Scientist: The target is protein S100-A10 from Xenopus laevis, with this sequence: MVAPSELEHSMEKMLLTFHKFAGEKNYMNRDDLQKLLDSEFSEFLKNQNDPMTVDKIMKDLDDCRKGQVNFRSYCSLIAGLLIACNEYYVKHMKKR

The starting minibinder is: SGKTRKERLASPLRAAVYLVVAIFGAEFFQGPEARRKARENARTWLSLFGPDAADLFTDEDLDAVFDQVLND

Computed backbone of the complex, before any changes:
Amino acid sequence: MVAPSELEHSMEKMLLTFHKFAGEKNYMNRDDLQKLLDSEFSEFLKNQNDPMTVDKIMKDLDDCRKGQVNFRSYCSLIAGLLIACNEYYVKHMKKR
Amino acid sequence: SGKTRKERLASPLRAAVYLVVAIFGAEFFQGPEARRKARENARTWLSLFGPDAADLFTDEDLDAVFDQVLND
Repeated sequence: MVAPSELEHSMEKMLLTFHKFAGEKNYMNRDDLQKLLDSEFSEFLKNQNDPMTVDKIMKDLDDCRKGQVNFRSYCSLIAGLLIACNEYYVKHMKKR
Repeated sequence: SGKTRKERLASPLRAAVYLVVAIFGAEFFQGPEARRKARENARTWLSLFGPDAADLFTDEDLDAVFDQVLND
């Protein structure tokens, strides 16, 4: 049996991280999203001072106003972040 | 919920912009070069949801999303 690649492992970690906070209900509420951001994005967010950041994100992700972030919505946030990270990488890490 | 496809994409796009501003700062979206790149990035993000998704948004529509986040 071939071990998963580093990329496959990273994707598994992203999936398991969502479910760690979502639990058996398979979605995150506002408090779950806050905990995920505090625990998994603490270094990225260390200089963020707006206490309403999570509430603003929740409002825009909660299409049905149920207070719920499903896996698809979580992936949409991650995609937005990765696109921004790639711009940063290209601008600062690939220069010669 | 009766929302158009454009409206259904605009909300999560705006959510992603909030997170990007929180992490990288408002300057990621301010200034002519940064704003141009932000539109390009948003169109890339939108294209993940279908080949015609980015076409639903003019540059003015995208600027409005960015400005909503920056002015909030």

All structures and binding effects here are computed predictions, not measurements.

The first round changes binder leucine 19 to valine and isoleucine 23 to alanine in helix 1, with lysine 37 to arginine and tryptophan 45 to glutamine in helix 2. What happens?

Colleague: The design ranks far worse. Originally, binder Leu19 and Ile23 cover a hydrophobic patch of target Phe44, Leu45, Ile57, Leu77 and Leu81. Binder Lys37 meets target Glu87, and binder Trp45 hydrogen-bonds to the backbone of target Ser76. The variant has no reliable pose. Lost hydrophobic bulk is a plausible cause, but no single change can be blamed.

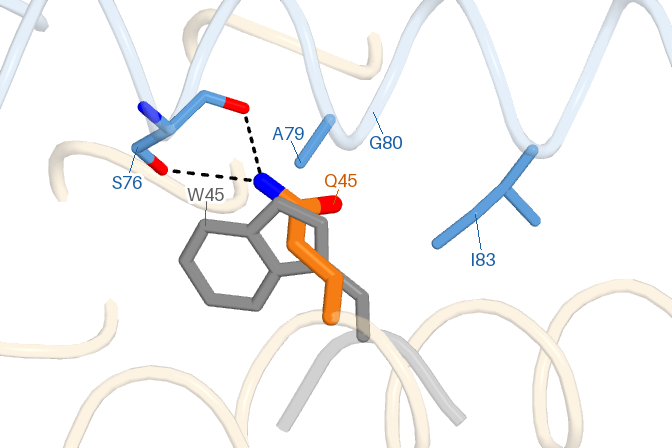
Tryptophan 45 to glutamine, with the old side chain in gray, the new in orange, and target Ser76, Ala79, Gly80 and Ile83 in blue. Only one of the repeated predictions is pictured each time, with dashes for its possible hydrogen bonds; the text counts only contacts that most of the models share.

Scientist: What about alanine 15 to tyrosine with isoleucine 23 to tryptophan, both in helix 1?

Colleague: The pair is predicted to weaken binding greatly. Binder Ala15 starts against target Asp60 and Leu61, and binder Ile23 against the hydrophobic patch. Large rings may not fit there, though the new placement is too uncertain to tell.

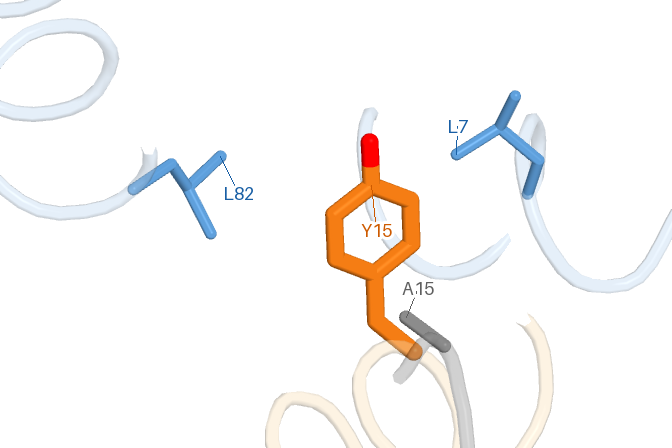
Alanine 15 to tyrosine, with the old binder laid onto the new pose and target Leu7 and Leu82 drawn.

Scientist: And alanine 15 to leucine with tryptophan 45 to methionine?

Colleague: This also ranks far worse, with no dependable pose. Methionine's side chain cannot donate tryptophan's hydrogen bond to target Ser76, and leucine may crowd target Asp60 and Leu61. Either could matter.

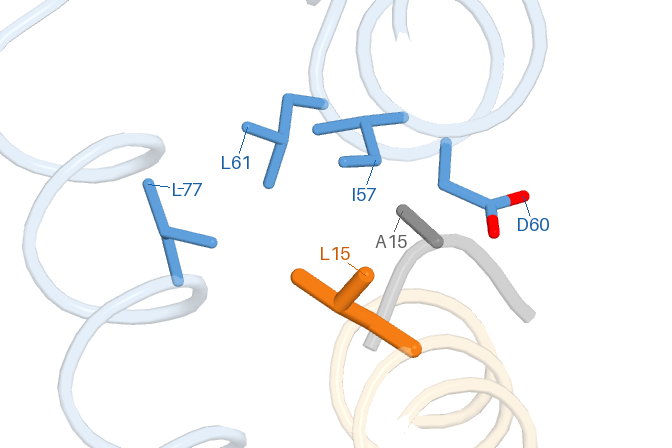
Alanine 15 to leucine, with target Ile57, Asp60, Leu61 and Leu77.

Scientist: How does serine 11 to tyrosine, in helix 1, fare alone?

Colleague: The modelled interaction gets much weaker. Binder Ser11 rests against target Asp60, and with tyrosine the binder cannot be placed reliably. That suggests little room for a large ring.

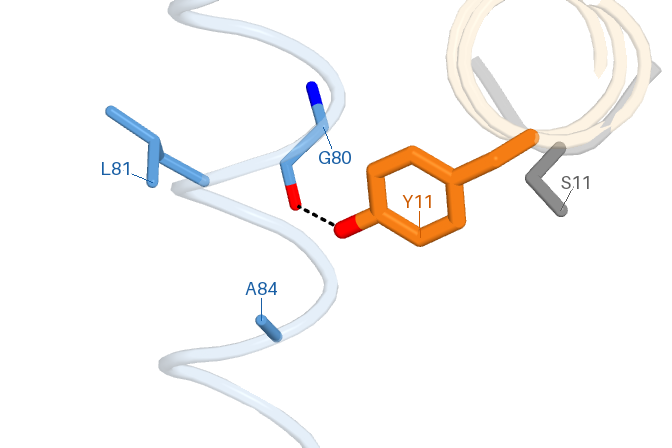
Serine 11 to tyrosine, with the old binder overlaid on the new pose and target Gly80, Leu81 and Ala84 drawn.

Scientist: What does asparagine 41 to glutamine do in helix 2?

Colleague: It is expected to hurt. Binder Asn41 touches target Ile83 and hydrogen-bonds to target Glu87. Glutamine touches both but loses the bond, and binder Phe28 and Lys37 also lose contact with that glutamate. The extra methylene probably carries the amide out of position.

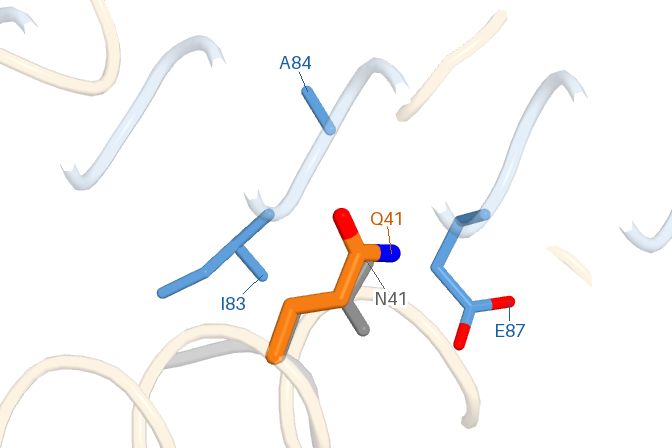
Asparagine 41 to glutamine, with target Ile83, Ala84 and Glu87.

Scientist: And aspartate 72 to glutamine, at the binder's C-terminus?

Colleague: It ranks worse. The aspartate lies against target Lys56, while glutamine makes a backbone hydrogen bond to it. Elsewhere, binder Ala22 gains a backbone hydrogen bond to target Gln48, and binder Leu19 loses target Leu77. Removing a negative charge beside a lysine may cost more than the new bonds return.

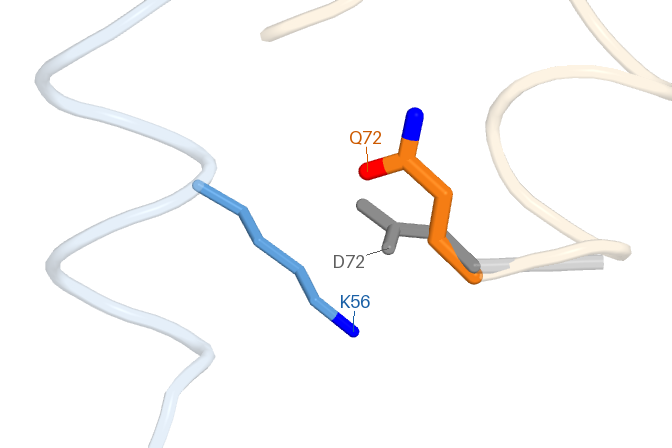
Aspartate 72 to glutamine, with target Lys56.

Scientist: What about arginine 14 to asparagine, in helix 1?

Colleague: That is predicted to weaken binding. Binder Arg14 forms a salt bridge with target Asp60, which a short, neutral asparagine cannot replace. This is the likely cause, although the variant's pose is uncertain.

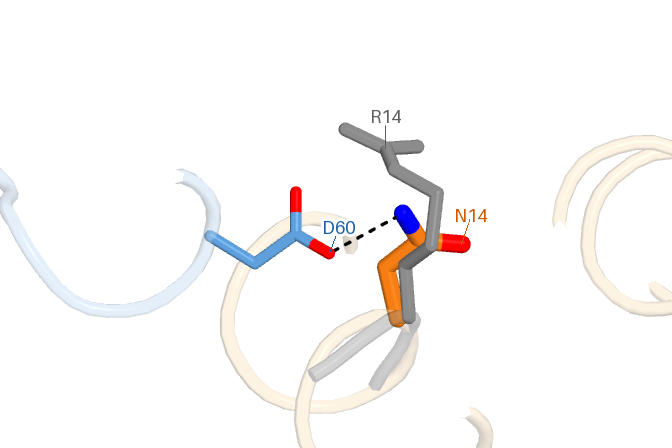
Arginine 14 to asparagine, with target Asp60.

Scientist: Suppose phenylalanine 24 to tyrosine, in helix 1, accompanies aspartate 72 to glutamine?

Colleague: The design ranks far worse and has no trustworthy pose. Binder Phe24 sits against target Ala84, Cys85 and Tyr88, where a hydroxyl might be costly to bury. The glutamine is already expected to hurt alone, and the larger drop suggests that tyrosine adds to the harm.

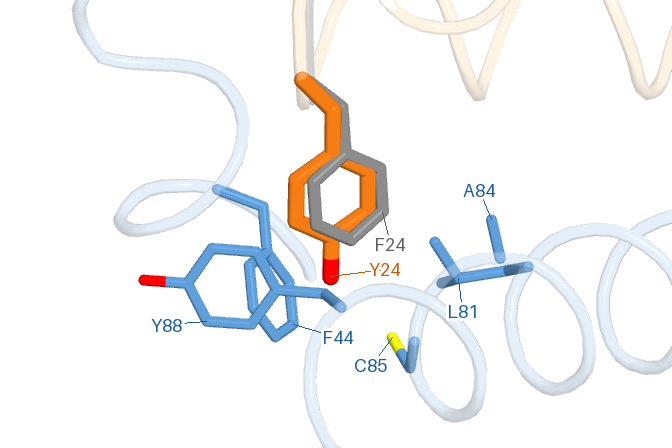
Phenylalanine 24 to tyrosine, with target Phe44, Leu81, Ala84, Cys85 and Tyr88.

Scientist: And lysine 37 to asparagine with aspartate 72 to tryptophan?

Colleague: The modelled interaction gets weaker. Each change removes a charge beside an opposite one, binder Lys37 by target Glu87 and binder Asp72 by target Lys56. Lost attraction could explain it, but the new contacts are unclear.

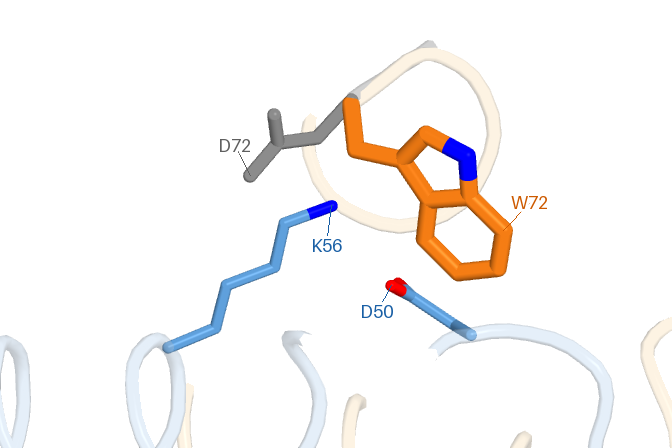
Aspartate 72 to tryptophan, with target Asp50 and Lys56.

Scientist: What comes of proline 12 to glutamate, in helix 1?

Colleague: It ranks better and replaces the starting design as the running best. Proline only grazes target Asp60, Leu61 and Ser76, whereas glutamate forms a salt bridge with target Arg72. Binder Phe49 also gains contact with target Ser76. The charge pair probably helps, and removing proline may ease the helix too.

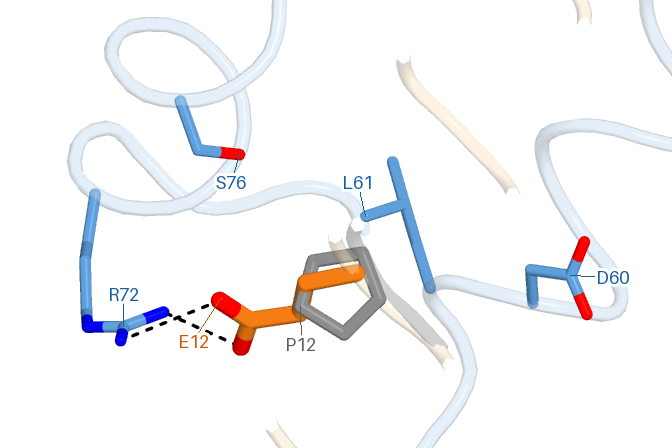
Proline 12 to glutamate, with target Asp60, Leu61, Arg72 and Ser76.

Scientist: On that design, what about alanine 22 to asparagine and phenylalanine 24 to tryptophan in helix 1, plus lysine 37 to serine and phenylalanine 49 to tryptophan in helix 2?

Colleague: Together they are expected to hurt badly. New hydrogen bonds link binder Asn22 to target Gln48 and Thr53, and binder Ser37 to target Glu87. However, binder Trp24 loses target Tyr88, binder Trp49 loses target Arg72, and binder Phe28 leaves target Ala84 and Glu87. The polar gains apparently fail to repay the disturbed aromatic packing, though no change is isolated.

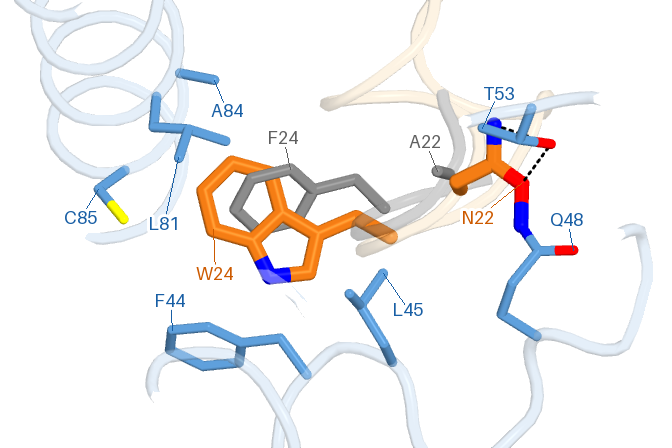
Alanine 22 to asparagine and phenylalanine 24 to tryptophan, with target residues including Gln48, Thr53, Ala84 and Cys85.

Scientist: How about tyrosine 18 to arginine in helix 1, with threonine 44 to isoleucine in helix 2?

Colleague: The pair is predicted to strengthen binding, and both join the running best. Like the tyrosine, binder Arg18 touches target Lys56, now with like charges close together, but it adds contact with target Ile57 and a salt bridge to target Asp60. Binder Ile44 keeps threonine's contact with target Ile83 and offers it a more hydrophobic partner. Either change could supply the gain.

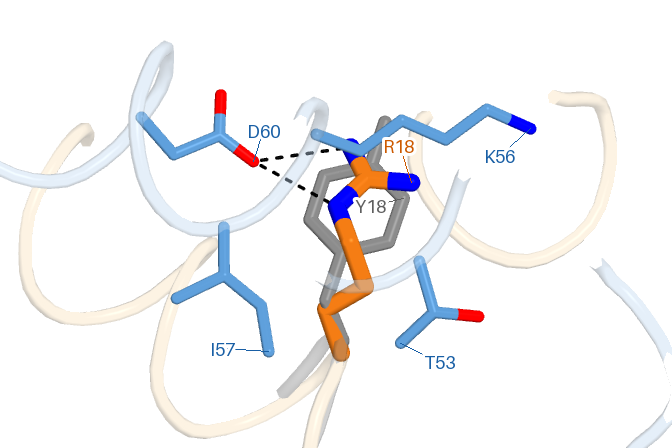
Tyrosine 18 to arginine, with target Thr53, Lys56, Ile57 and Asp60.

Scientist: What does tryptophan 45 to leucine do by itself?

Colleague: It ranks worse. Leucine keeps target Ala79 and Ile83 and adds Gly80, but loses the hydrogen bond to the target's Ser76 backbone. Binder Phe49 also loses target Arg72, while binder Lys3 gains a salt bridge to target Asp62. Hydrophobic contact alone seems insufficient at position 45.

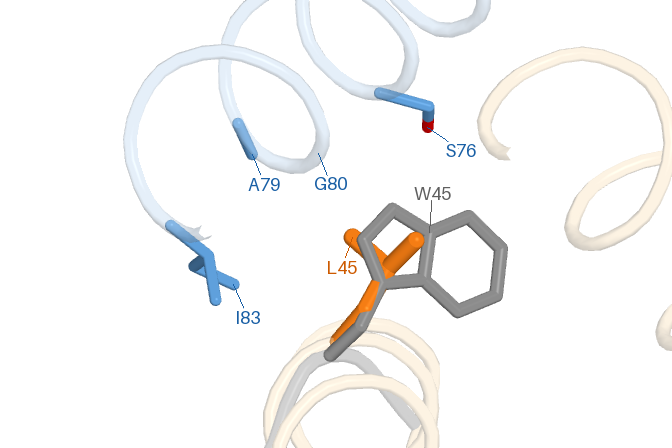
Tryptophan 45 to leucine, with target Ser76, Ala79, Gly80 and Ile83.

Scientist: And glutamate 12 to lysine with tryptophan 45 to tyrosine?

Colleague: The ranking is essentially unchanged, so the running best stays. Binder Tyr45 preserves the bond to the target's Ser76 backbone and adds target Gly80. Binder Lys12 touches target Asp62 but trades the salt bridge with target Arg72 for a like-charge encounter. The changes may offset each other, or both may matter little here.

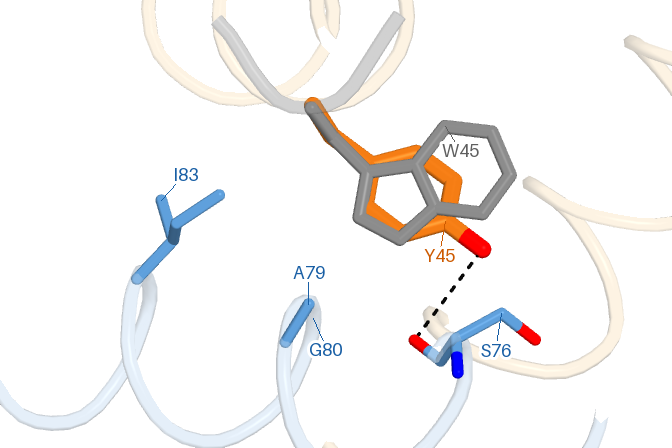
Tryptophan 45 to tyrosine, with target Ser76, Ala79, Gly80 and Ile83.

Scientist: What if glutamate 12 to lysine comes with valine 20 to histidine and alanine 22 to glutamine in helix 1, and phenylalanine 28 to glutamine in the following loop?

Colleague: The modelled interaction gets weaker. Binder Lys12 now pairs with target Asp63, and the glutamines hydrogen-bond to target Gln48, Thr53 and Ala84. But binder His20 lacks valine's contact with target Leu81, binder Ile23 loses target Leu45, and binder Ile44 loses target Ile83. Lost hydrophobic packing may outweigh the polar gains.

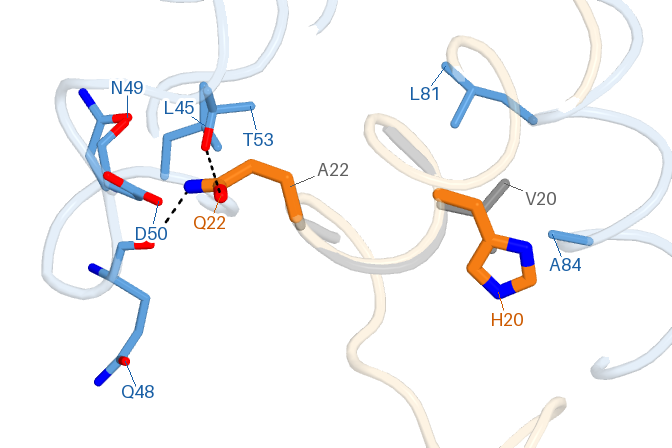
Alanine 22 to glutamine and valine 20 to histidine, with target residues including Leu45, Gln48, Thr53, Leu81 and Ala84.

Scientist: This round combines lysine 3 to arginine in the opening loop, valine 21 to lysine and isoleucine 23 to valine in helix 1, and tryptophan 45 to histidine. How does it fare?

Colleague: It ranks slightly better, and all four are carried forward. Binder His45 keeps the bond to the target's Ser76 backbone and also bonds to its side chain, while binder Glu12 gains hydrogen bonds to target Ser73 and Ser76. Binder Val23 holds target Phe44 and Leu81 but loses Leu45, and binder Arg3 and Lys21 make no lasting contact. The richer polar network may explain the small gain, but histidine cannot take sole credit.

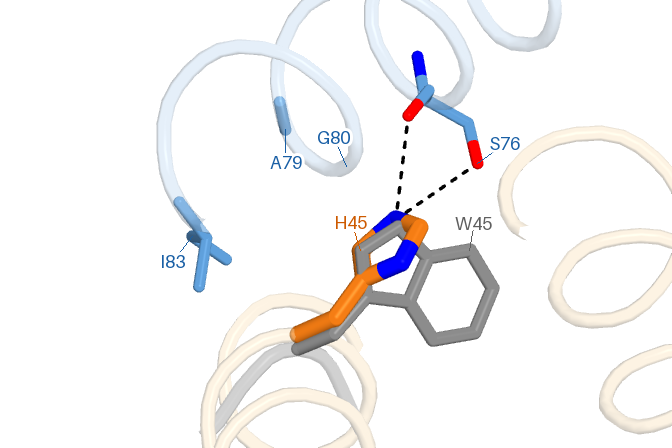
Tryptophan 45 to histidine, with target Ser76, Ala79, Gly80 and Ile83.

Scientist: What about alanine 16 to tyrosine in helix 1, with histidine 45 to phenylalanine?

Colleague: That is predicted to weaken binding sharply. Binder Phe45 touches target Ser76 without histidine's hydrogen bonds, and binder Tyr16 presses on target Gly80, which alanine only brushes. Binder Glu12 loses its bonds to the target serines, and binder Leu19 loses target Leu81. Crowding and lost hydrogen bonds could both contribute.

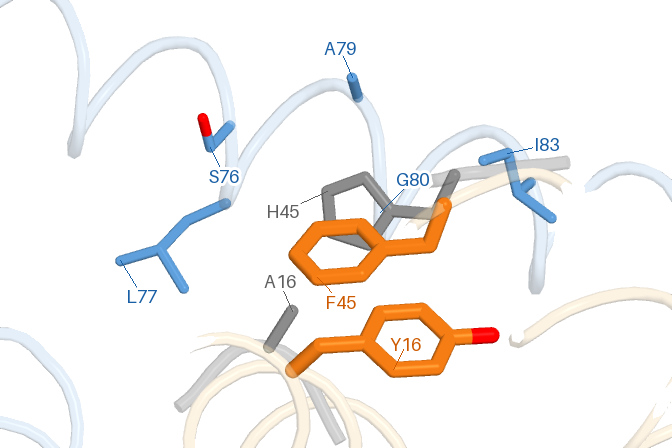
Histidine 45 to phenylalanine and alanine 16 to tyrosine, with target Ser76, Leu77, Ala79, Gly80 and Ile83.

Scientist: And valine 65 to isoleucine, in helix 3?

Colleague: It ranks about the same and is not kept. Neither side chain makes steady contact with the target. Some contacts shift elsewhere, including loss of the bond from binder Glu12 to target Ser76, with no clear net effect.

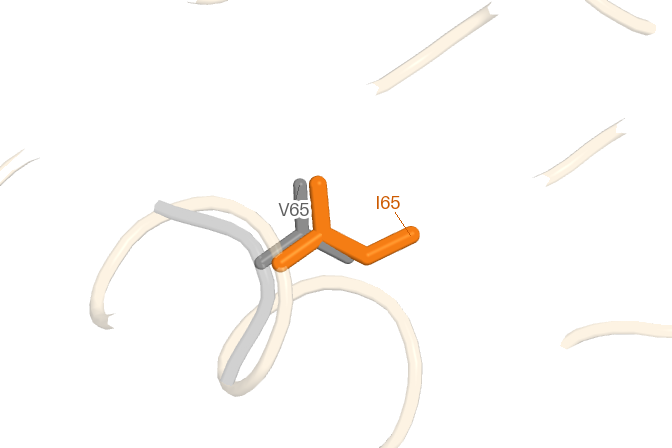
Valine 65 to isoleucine, with no target residue close enough to draw.

Scientist: Which design is best overall?

Colleague: The one from round sixteen: SGRTRKERLASELRAAVRLVKAVFGAEFFQGPEARRKARENARIHLSLFGPDAADLFTDEDLDAVFDQVLND

It carries lysine 3 to arginine, proline 12 to glutamate, tyrosine 18 to arginine, valine 21 to lysine, isoleucine 23 to valine, threonine 44 to isoleucine and tryptophan 45 to histidine. It ranks far better than the start, and its interface is predicted with moderate confidence.

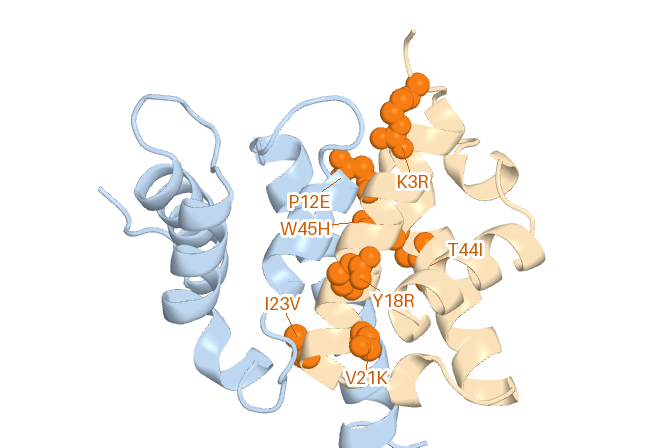
The whole final complex, with the target pale blue, the binder pale orange and side chains that differ from the start as orange spheres.

Scientist: So what does this target want from a binder?

Colleague: The predictions favor a hydrophobic center with matched charges around it. Binder Leu19, Val20, Val23, Phe24 and Phe28 cover target Phe44, Leu77, Leu81, Ala84 and Tyr88, while binder Ile44 meets target Ile83. Around them, the favored design puts arginines at binder positions 14 and 18 by target Asp60, glutamate at 12 by target Arg72, and aspartate at 72 by target Lys56. Binder position 41 prefers asparagine to glutamine for bonding to target Glu87, and position 45 appears to suit a ring that donates a hydrogen bond to target Ser76.

The predictions argue against a bulky ring at binder position 11 and against neutralizing 14 or 72. Less certainly, since those changes come in groups, they disfavor enlarging 15, 16 or 24, and trading hydrophobic packing for extra hydrogen bonds.